A binder for this site on bacterial thiol peroxidase has to cover separate hydrophobic patches while accommodating the charged side chains and exposed loop backbone around them. All structures and binding effects described here come from computation, and none is an experimental observation.

Target sequence: MKVTFQGNPLTLKGTQVKVGDTAPDFTVVDNDLNPFKLSNTKGKRVFLTVPSLDTPVCDTEVRKFNQEAVKLGENVTIYTISMDLPFAQGRWCGGAGIDRVKTLSDYKDREFGDNYGVYINELGLLSRAVFVVDENNKVVYVEYLDEITDEPNYEKALEALK

Starting design, a 93-residue minibinder: DELDEDRRALRRYLRFAKKHRKSKLGRSLLPLTRRSASKLAYARKMIKKYKKLAKKDKKARKLLAFYRDARRVVARDAKRRFRWFKKQIKKNQ

The two are predicted to dock like this:
């Protein structure tokens, strides 16, 4: 699959998923340097991949996802995944109510990038994409962005959580 | 002396990005290259710190291993990015 960085073509590696697939398992690294596996999680899960950004985890869009997850009143968790090293922005947004958003790093083994087809070979970064996985480990929403500097359609991803 | 080689390489990558910063691609890649240089410098600092502490501190040994791995990954990815950037500049000339 082809993506661009400001119009410059880049090569994605790995296998992309589609709606209806069983979500491929993966192991990534959390901010305590512990392995994190999909198969050890429950509930509805959103995976947001971003290029190598030291982006604050508590930006407006991430807070919106957290608020909507709380409204659903269920086991809904939002994971942001990048090639950034653990600790790069190792601080969560302070305060109560930001407990559904977690930051994960694919830096070590690239399993997420490979299993979800979002690793950018030329840059060593993840492309921008959104995945929603239901309680039965089925992929129910996928958005792969053609231009990695564009924003995802967060509203459509939130609709898939309902 | 792999740390010194990686530092010299990142300085070369920065000079190249700065040389071409008027190009659209150079303007976009310069911040990424600066970030890599900053991450490498931090990893180098932490490796030195935790080498001293790792003899009897299990948490320090874990952090030392992490920062050594981080240095390697940052250097590798910066090199890959630099080679791609160089190719793109050549193609556009």
């Amino acid at each position: 699959m082809k993506v661009t960085f400001q119009g410059n073509p880049l090569t994605l590696k790995g296998t992309q998923v589609k709606v209806g697939d069983t979500a491929p398992d993966f192991t990534v690294v959390d901010n305590d340097l512990n392995p994190f596996k999909l198969s050890n999680t429950k509930g509805k899960r959103v995976f947001l991949t971003v290029p190598s950004l030291d982006t604050p985890v508590c930006d407006t869009e991430v807070r919106k996802f957290n608020q909507e997850a709380v409204k659903l009143g269920e086991n809904v968790t939002i994971y942001t995944i990048s090639m950034d090293l653990p600790f790069a922005q190792g601080r969560w947004c302070g305060g109560a109510g930001i407990d559904r958003v977690k930051t994960l790093s694919d830096y070590k083994d690239r399993e997420f990038g490979d299993n979800y087809g979002v690793y950018i070979n030329e840059l060593g970064l993840l492309s921008r994409a959104v995945f929603v996985v239901d309680e039965n480990n089925k992929v129910v929403y996928v958005e792969y962005l053609d231009e990695i500097t564009d924003e995802p359609n967060y509203e459509k991803a939130l609709e898939a959580l309902k | 002396d792999e740390l010194d080689e990686d530092r010299r390489a990142l300085r070369r990558y920065l000079r190249f990005a700065k040389k071409h910063r008027k190009s659209k691609l150079g303007r976009s890649l310069l911040p990424l290259t600066r970030r890599s240089a900053s991450k490498l410098a931090y990893a180098r600092k932490m490796i030195k710190k935790y080498k001293k502490l790792a003899k009897k501190d299990k948490k320090a040994r874990k952090l030392l291993a992490f920062y050594r791995d981080a240095r390697r990954v940052v250097a590798r990815d910066a090199k890959r990015r630099f080679r791609w950037f160089k190719k793109q500049i050549k193609k556009n000339q």

The binder meets the target through helix 2, near target Phe5 and Asp84, and helix 3, which runs from target Phe87 past Tyr107 to Leu123. Substitutions are always in the binder. Each candidate is built on and compared with the current lead, initially the starting design.

Candidate 1 carries Lys62Ile/Asp77Arg/Arg80Asn in helix 3. Lys62 and Asp77 only graze the target, while Arg80 hydrogen-bonds to target Tyr119 and rests against Glu122. The predicted effect is strongly negative. Arg77 reaches the target backbone at Met83 and Tyr107, but the short Asn80 loses the Tyr119 bond, one possible cause.

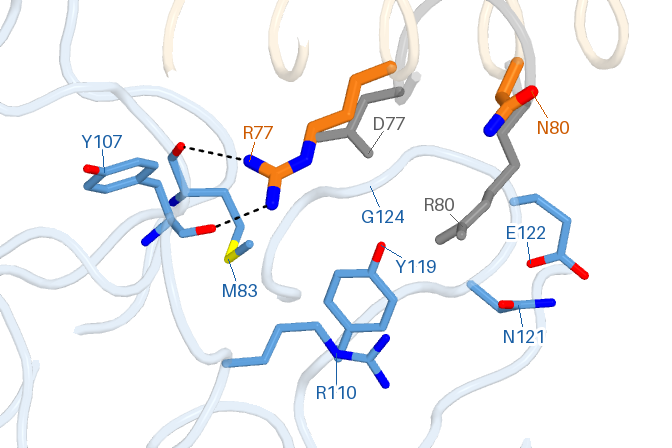
Arg80Asn and Asp77Arg, with old side chains gray, new ones orange, and target residues including Met83, Tyr107 and Tyr119 blue. These views use one predicted model apiece and draw its polar contacts as dashes; the discussion ignores those that don't recur across predictions.

Candidate 2, Arg81His, changes a helix 3 residue lying against target Leu123. By the model, it is more likely to bind, and it becomes the current lead. His81 keeps that contact and adds a hydrogen bond to the Leu123 backbone, which may secure the helix against this loop.

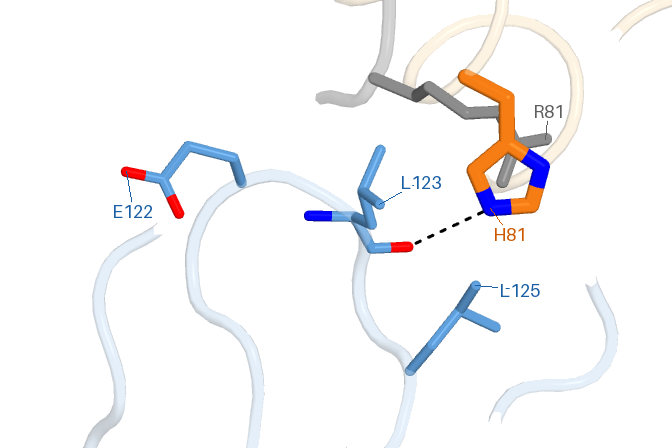
Arg81His beside target Glu122, Leu123 and Leu125.

Candidate 3 combines Leu25Ala/Leu32Val/Asp69Ser. In helix 2, Leu25 contacts target Phe5 and Asn8, and Leu32 contacts target Leu53; Asp69 in helix 3 brushes target Tyr107. The set is predicted to be severely damaging. The binder can no longer be placed reliably, perhaps because shortening both leucines removes hydrophobic support.

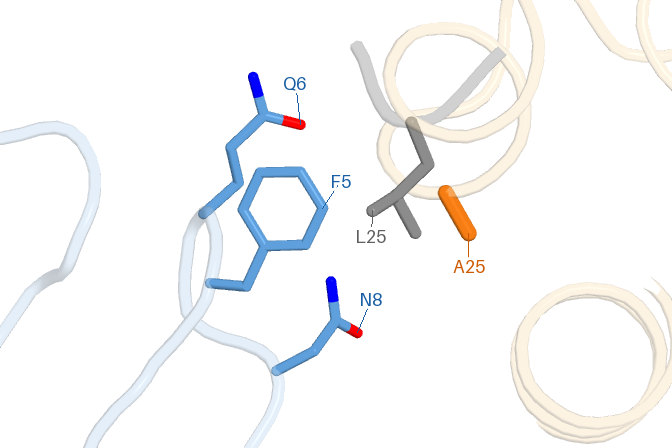
Leu25Ala beside target Phe5, Gln6 and Asn8.

Candidate 4 introduces Phe66Asn/Arg80Lys/Trp84Phe along helix 3. Phe66 covers target Leu33, Pro86 and Tyr107, Arg80 bonds to target Tyr119, and Trp84 spans target Phe5, Asn8, Leu10, Glu122 and Leu123. The model finds binding far less likely. Lys80 keeps the Tyr119 bond and Asn66 bonds to target Lys108, but Phe84 retains only Leu10 and Glu122, and binder Leu25 loses its contacts. Uncovering target Phe5 plausibly contributes.

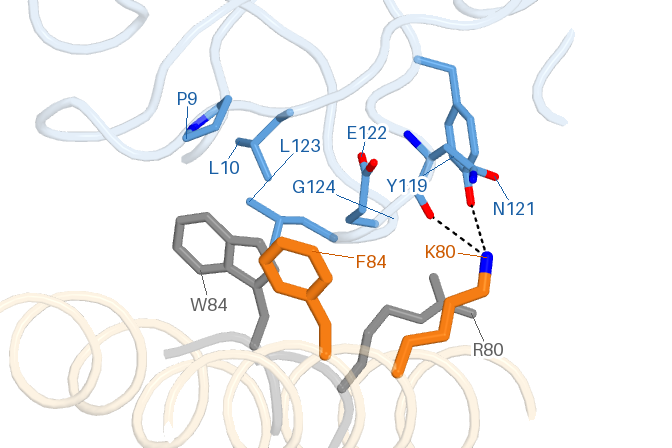
Trp84Phe and Arg80Lys near target Leu10, Tyr119, Asn121 and Glu122.

Candidate 5, Phe66Glu, replaces only the ring facing target Leu33, Pro86 and Tyr107. It is predicted to be tolerated, and the lead is unchanged. Glu66 forms a salt bridge with target Lys108, which, along with new packing elsewhere, may offset the lost ring.

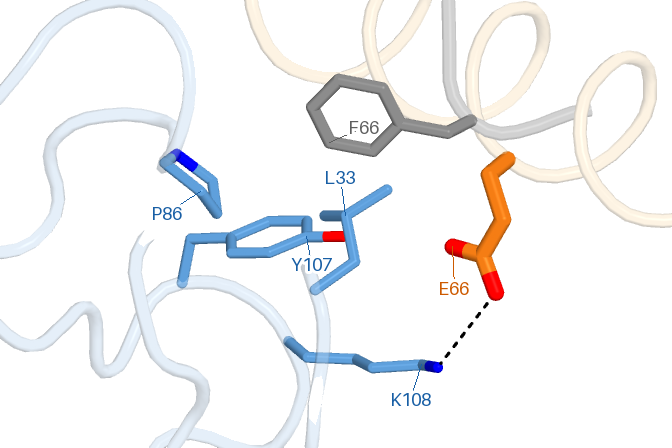
Phe66Glu with target Leu33, Pro86, Tyr107 and Lys108.

Candidate 6, Asn92Gln, lengthens a residue at the end of helix 3 that hydrogen-bonds to target Asn8. The predicted effect is positive, and the substitution is carried forward. Gln92 hardly reaches Asn8, so local contacts do not explain the gain. Elsewhere, binder Arg35 gains a bond to the target Leu53 backbone, and binder Lys39 meets target Ala88.

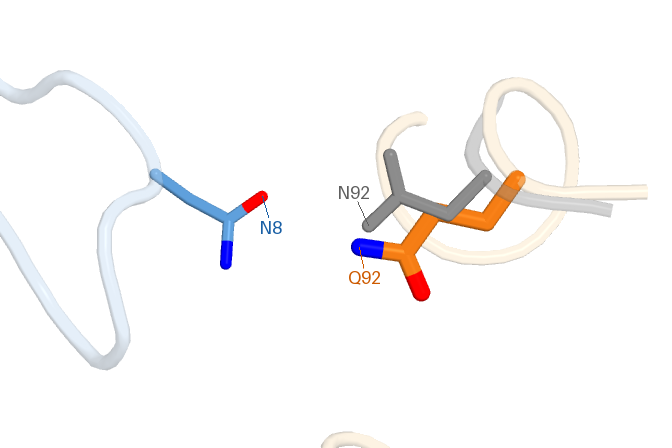
Asn92Gln beside target Asn8.

In candidate 7, Leu25Thr/Pro31His/Trp84Met, Leu25 and Trp84 both start against target Phe5 and Asn8, while Pro31 has no lasting contact. Binding is much less likely, by the model. No dependable bound arrangement emerges, possibly because two supports for the same patch change at once.

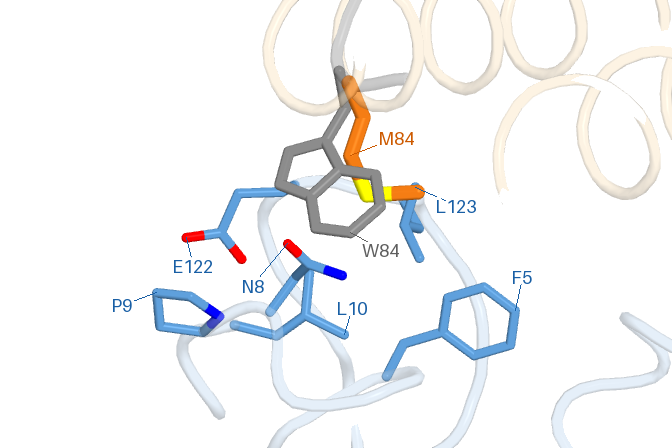
Trp84Met, laid onto the earlier design's pose, near target Phe5, Asn8, Leu10 and Leu123.

Candidate 8, Leu25Phe, enlarges the helix 2 side chain on target Phe5 and Asn8. This is predicted to be highly damaging. Phe25 keeps both partners, but binder Arg35 trades its bond to target Leu53 for a salt bridge with Asp84, and binder Arg80 approaches the like-charged target Arg110. The bulkier ring may disturb how the helices sit.

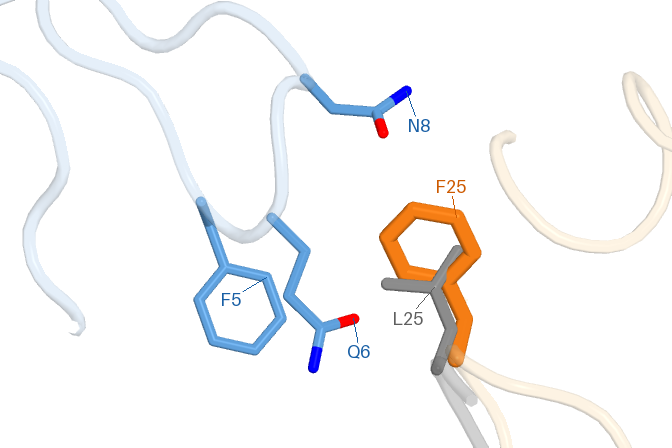
Leu25Phe with target Phe5, Gln6 and Asn8.

Candidate 9, Arg35Asn, shortens a helix 2 residue that hydrogen-bonds to the target backbone at Ser52 and Leu53. The predicted effect is negative. Asn35 bonds to target Asp54 instead, and binder Leu32 and Arg80 lose packing. Arginine's reach and multiple donors probably suit this loop better.

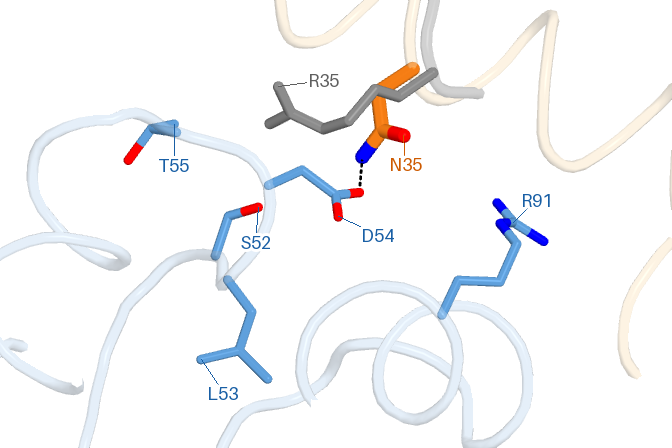
Arg35Asn near target Ser52, Leu53 and Asp54.

Candidate 10 carries Leu30Glu/Asp69Glu/Val73Leu. Leu30 has no persistent partner, Asp69 grazes target Tyr107, and Val73 in helix 3 grazes target Leu85. The combination is predicted to be advantageous and becomes the current lead. Leu73 now lies against Tyr107, while neither glutamate engages the target steadily. Binder Ala70 and His81 also gain target Phe87 and Leu125, respectively. Fuller hydrophobic coverage is a plausible reason, though no substitution is tested alone.

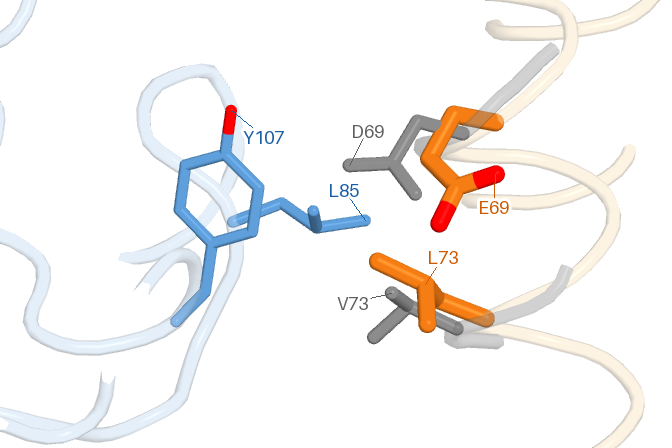
Val73Leu and Asp69Glu with target Leu85 and Tyr107.

Candidate 11, Lys24Ala, trims a helix 2 side chain resting on target Gln6. The predicted effect is neutral, and the lead keeps Lys24. Ala24 scarcely reaches Gln6, suggesting that this contact contributes little.

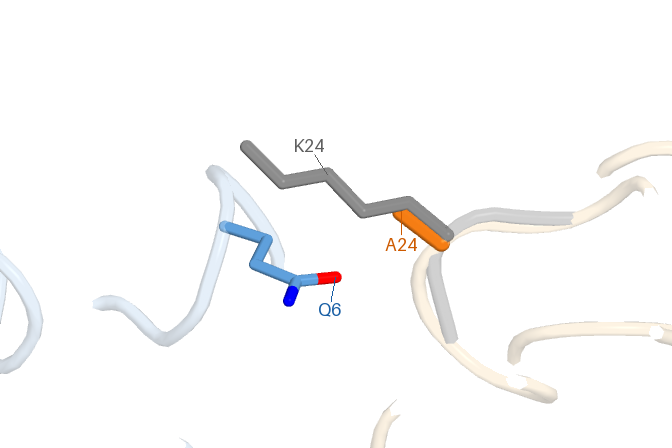
Lys24Ala beside target Gln6.

Candidate 12, Gln88His, alters a helix 3 residue in slight contact with target Asn8. By the model, it is about as likely to bind and is not retained. His88 sits more fully against Asn8, apparently to little benefit.

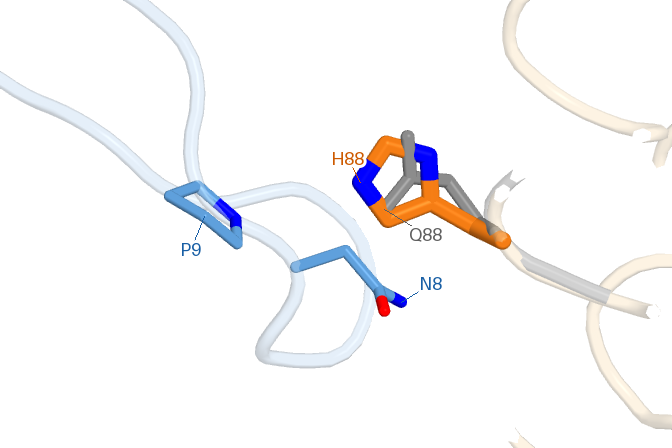
Gln88His beside target Asn8 and Pro9.

Candidate 13, Val74Ile, extends a helix 3 side chain that skims target Leu85. It is predicted to be tolerated, leaving the lead in place. Ile74 makes firmer contact with Leu85, but the added surface may be too small to matter.

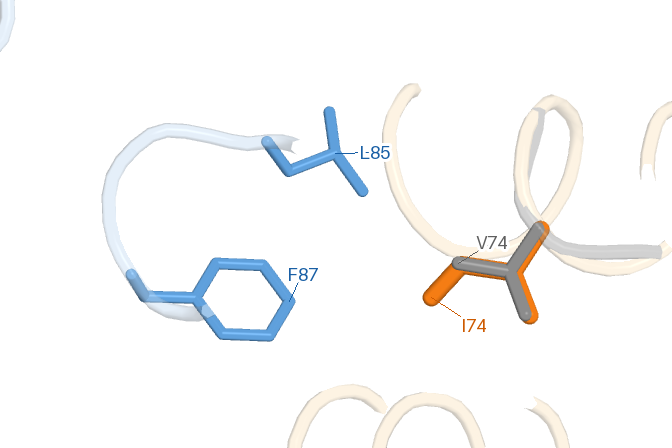
Val74Ile with target Leu85 and Phe87.

Candidate 14, Arg35Lys/Leu73Val/His81Arg, includes two reversions. Arg35 engages the target's Ser52 backbone and Trp92, Leu73 its Tyr107, and His81 its Leu123 and Leu125. The model rates binding less likely. Lys35 switches to a salt bridge with target Asp54, and Val73 largely loses Tyr107. Arg81 preserves the histidine's contacts, so the other two substitutions are the more visible suspects.

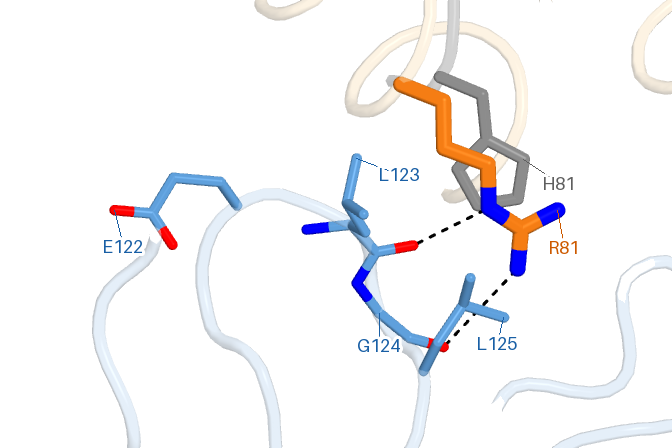
His81Arg near target Leu123, Gly124 and Leu125.

Candidate 15 combines Lys24Arg/Tyr67Glu/Trp84Phe. Lys24 touches target Gln6, Tyr67 in helix 3 covers target Phe87, and Trp84 links the target's Phe5 and Leu123 regions. The predicted effect is large and negative. The binder shifts: Arg24 bonds to the Gln6 backbone, Glu67 nearly leaves Phe87, and Phe84 again holds only target Leu10 and Glu122. Lost aromatic packing at both patches is the likely cost.

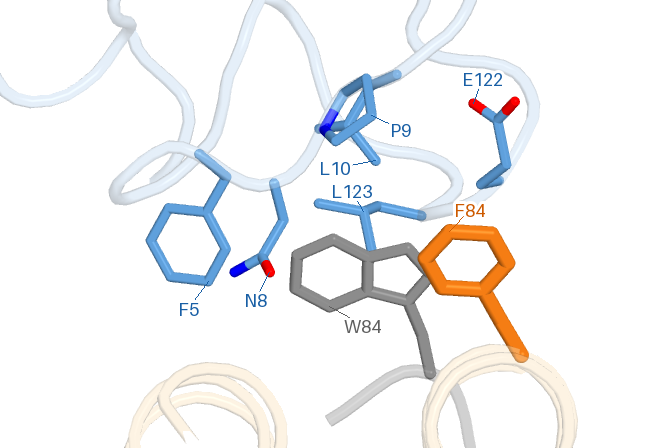
Trp84Phe among target Phe5, Asn8, Leu10, Glu122 and Leu123.

Candidate 16, Lys24Met/Phe66Leu/Trp84Leu, changes the residues facing target Gln6, the Pro86 patch and the Phe5 patch, respectively. It is predicted to be severely damaging, and its placement on the target becomes uncertain. Since positions 24 and 66 each tolerate another substitution, suspicion falls mainly on the loss of tryptophan.

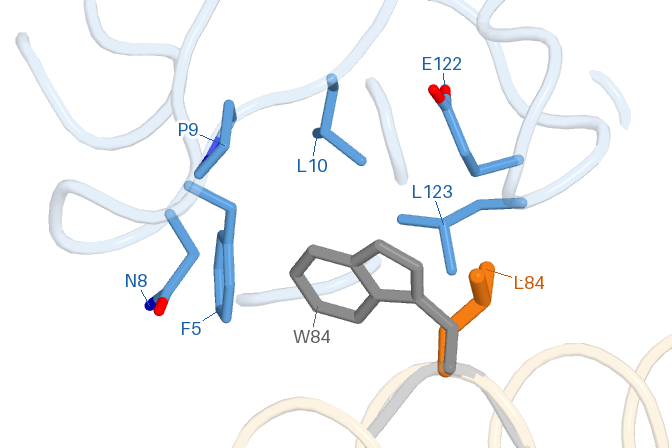
Trp84Leu, laid onto the earlier design's pose, near target Phe5, Leu10 and Leu123.

Candidate 17 introduces Ser38Thr/Phe66Tyr/Gln88Tyr. Ser38 in helix 2 brushes target Arg91 and Trp92, Phe66 covers target Leu33, Pro86, Phe87 and Tyr107, and Gln88 grazes target Asn8. The predicted effect is neutral, and the lead stands. Tyr66 keeps the packing and bonds to the Phe87 backbone, Tyr88 meets target Asn8 and Pro9, and Thr38 has no steady partner. Contacts lost by binder Leu25 and Ala70 may cancel the gains.

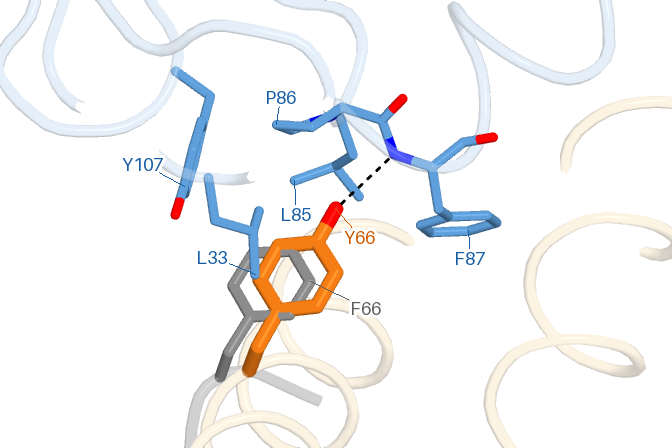
Phe66Tyr with target Leu33, Pro86, Phe87 and Tyr107.

The best design overall is candidate 10, which carries Leu30Glu/Asp69Glu/Val73Leu/Arg81His/Asn92Gln. By the model, it is far more likely to bind than the starting design, and its interface is predicted with confidence.

Final sequence: DELDEDRRALRRYLRFAKKHRKSKLGRSLEPLTRRSASKLAYARKMIKKYKKLAKKDKKARKLLAFYREARRLVARDAKRHFRWFKKQIKKQQ

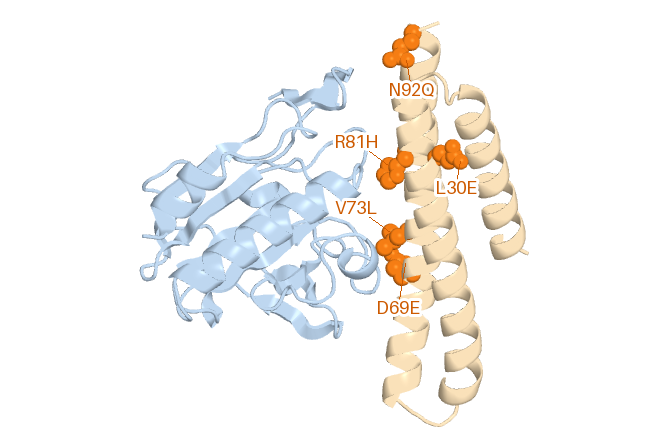
The final complex, with the target pale blue, the binder pale orange and side chains that differ from the start as orange spheres.

The predictions favor a binder that covers target Phe5 and its neighbors with leucine at position 25 and tryptophan at 84, although Trp84 is only ever replaced alongside other residues. They also favor hydrogen-bonding side chains that reach the target's loops: Arg35 at target Ser52, His81 at target Leu123, and probably Arg80 at target Tyr119 and the adjacent backbone. On the evidence of combined substitutions, target Tyr107 appears suited to leucine at 73, and target Phe87 to an aromatic ring at 67. Glutamine is preferred to asparagine at 92 for no clear structural reason, while binder positions 24, 66, 74 and 88 allow some variation. The predictions argue against a bulky ring at 25, a shorter side chain at 35, and combinations that shrink Leu25, Arg80 or Trp84, even when new polar contacts form in exchange.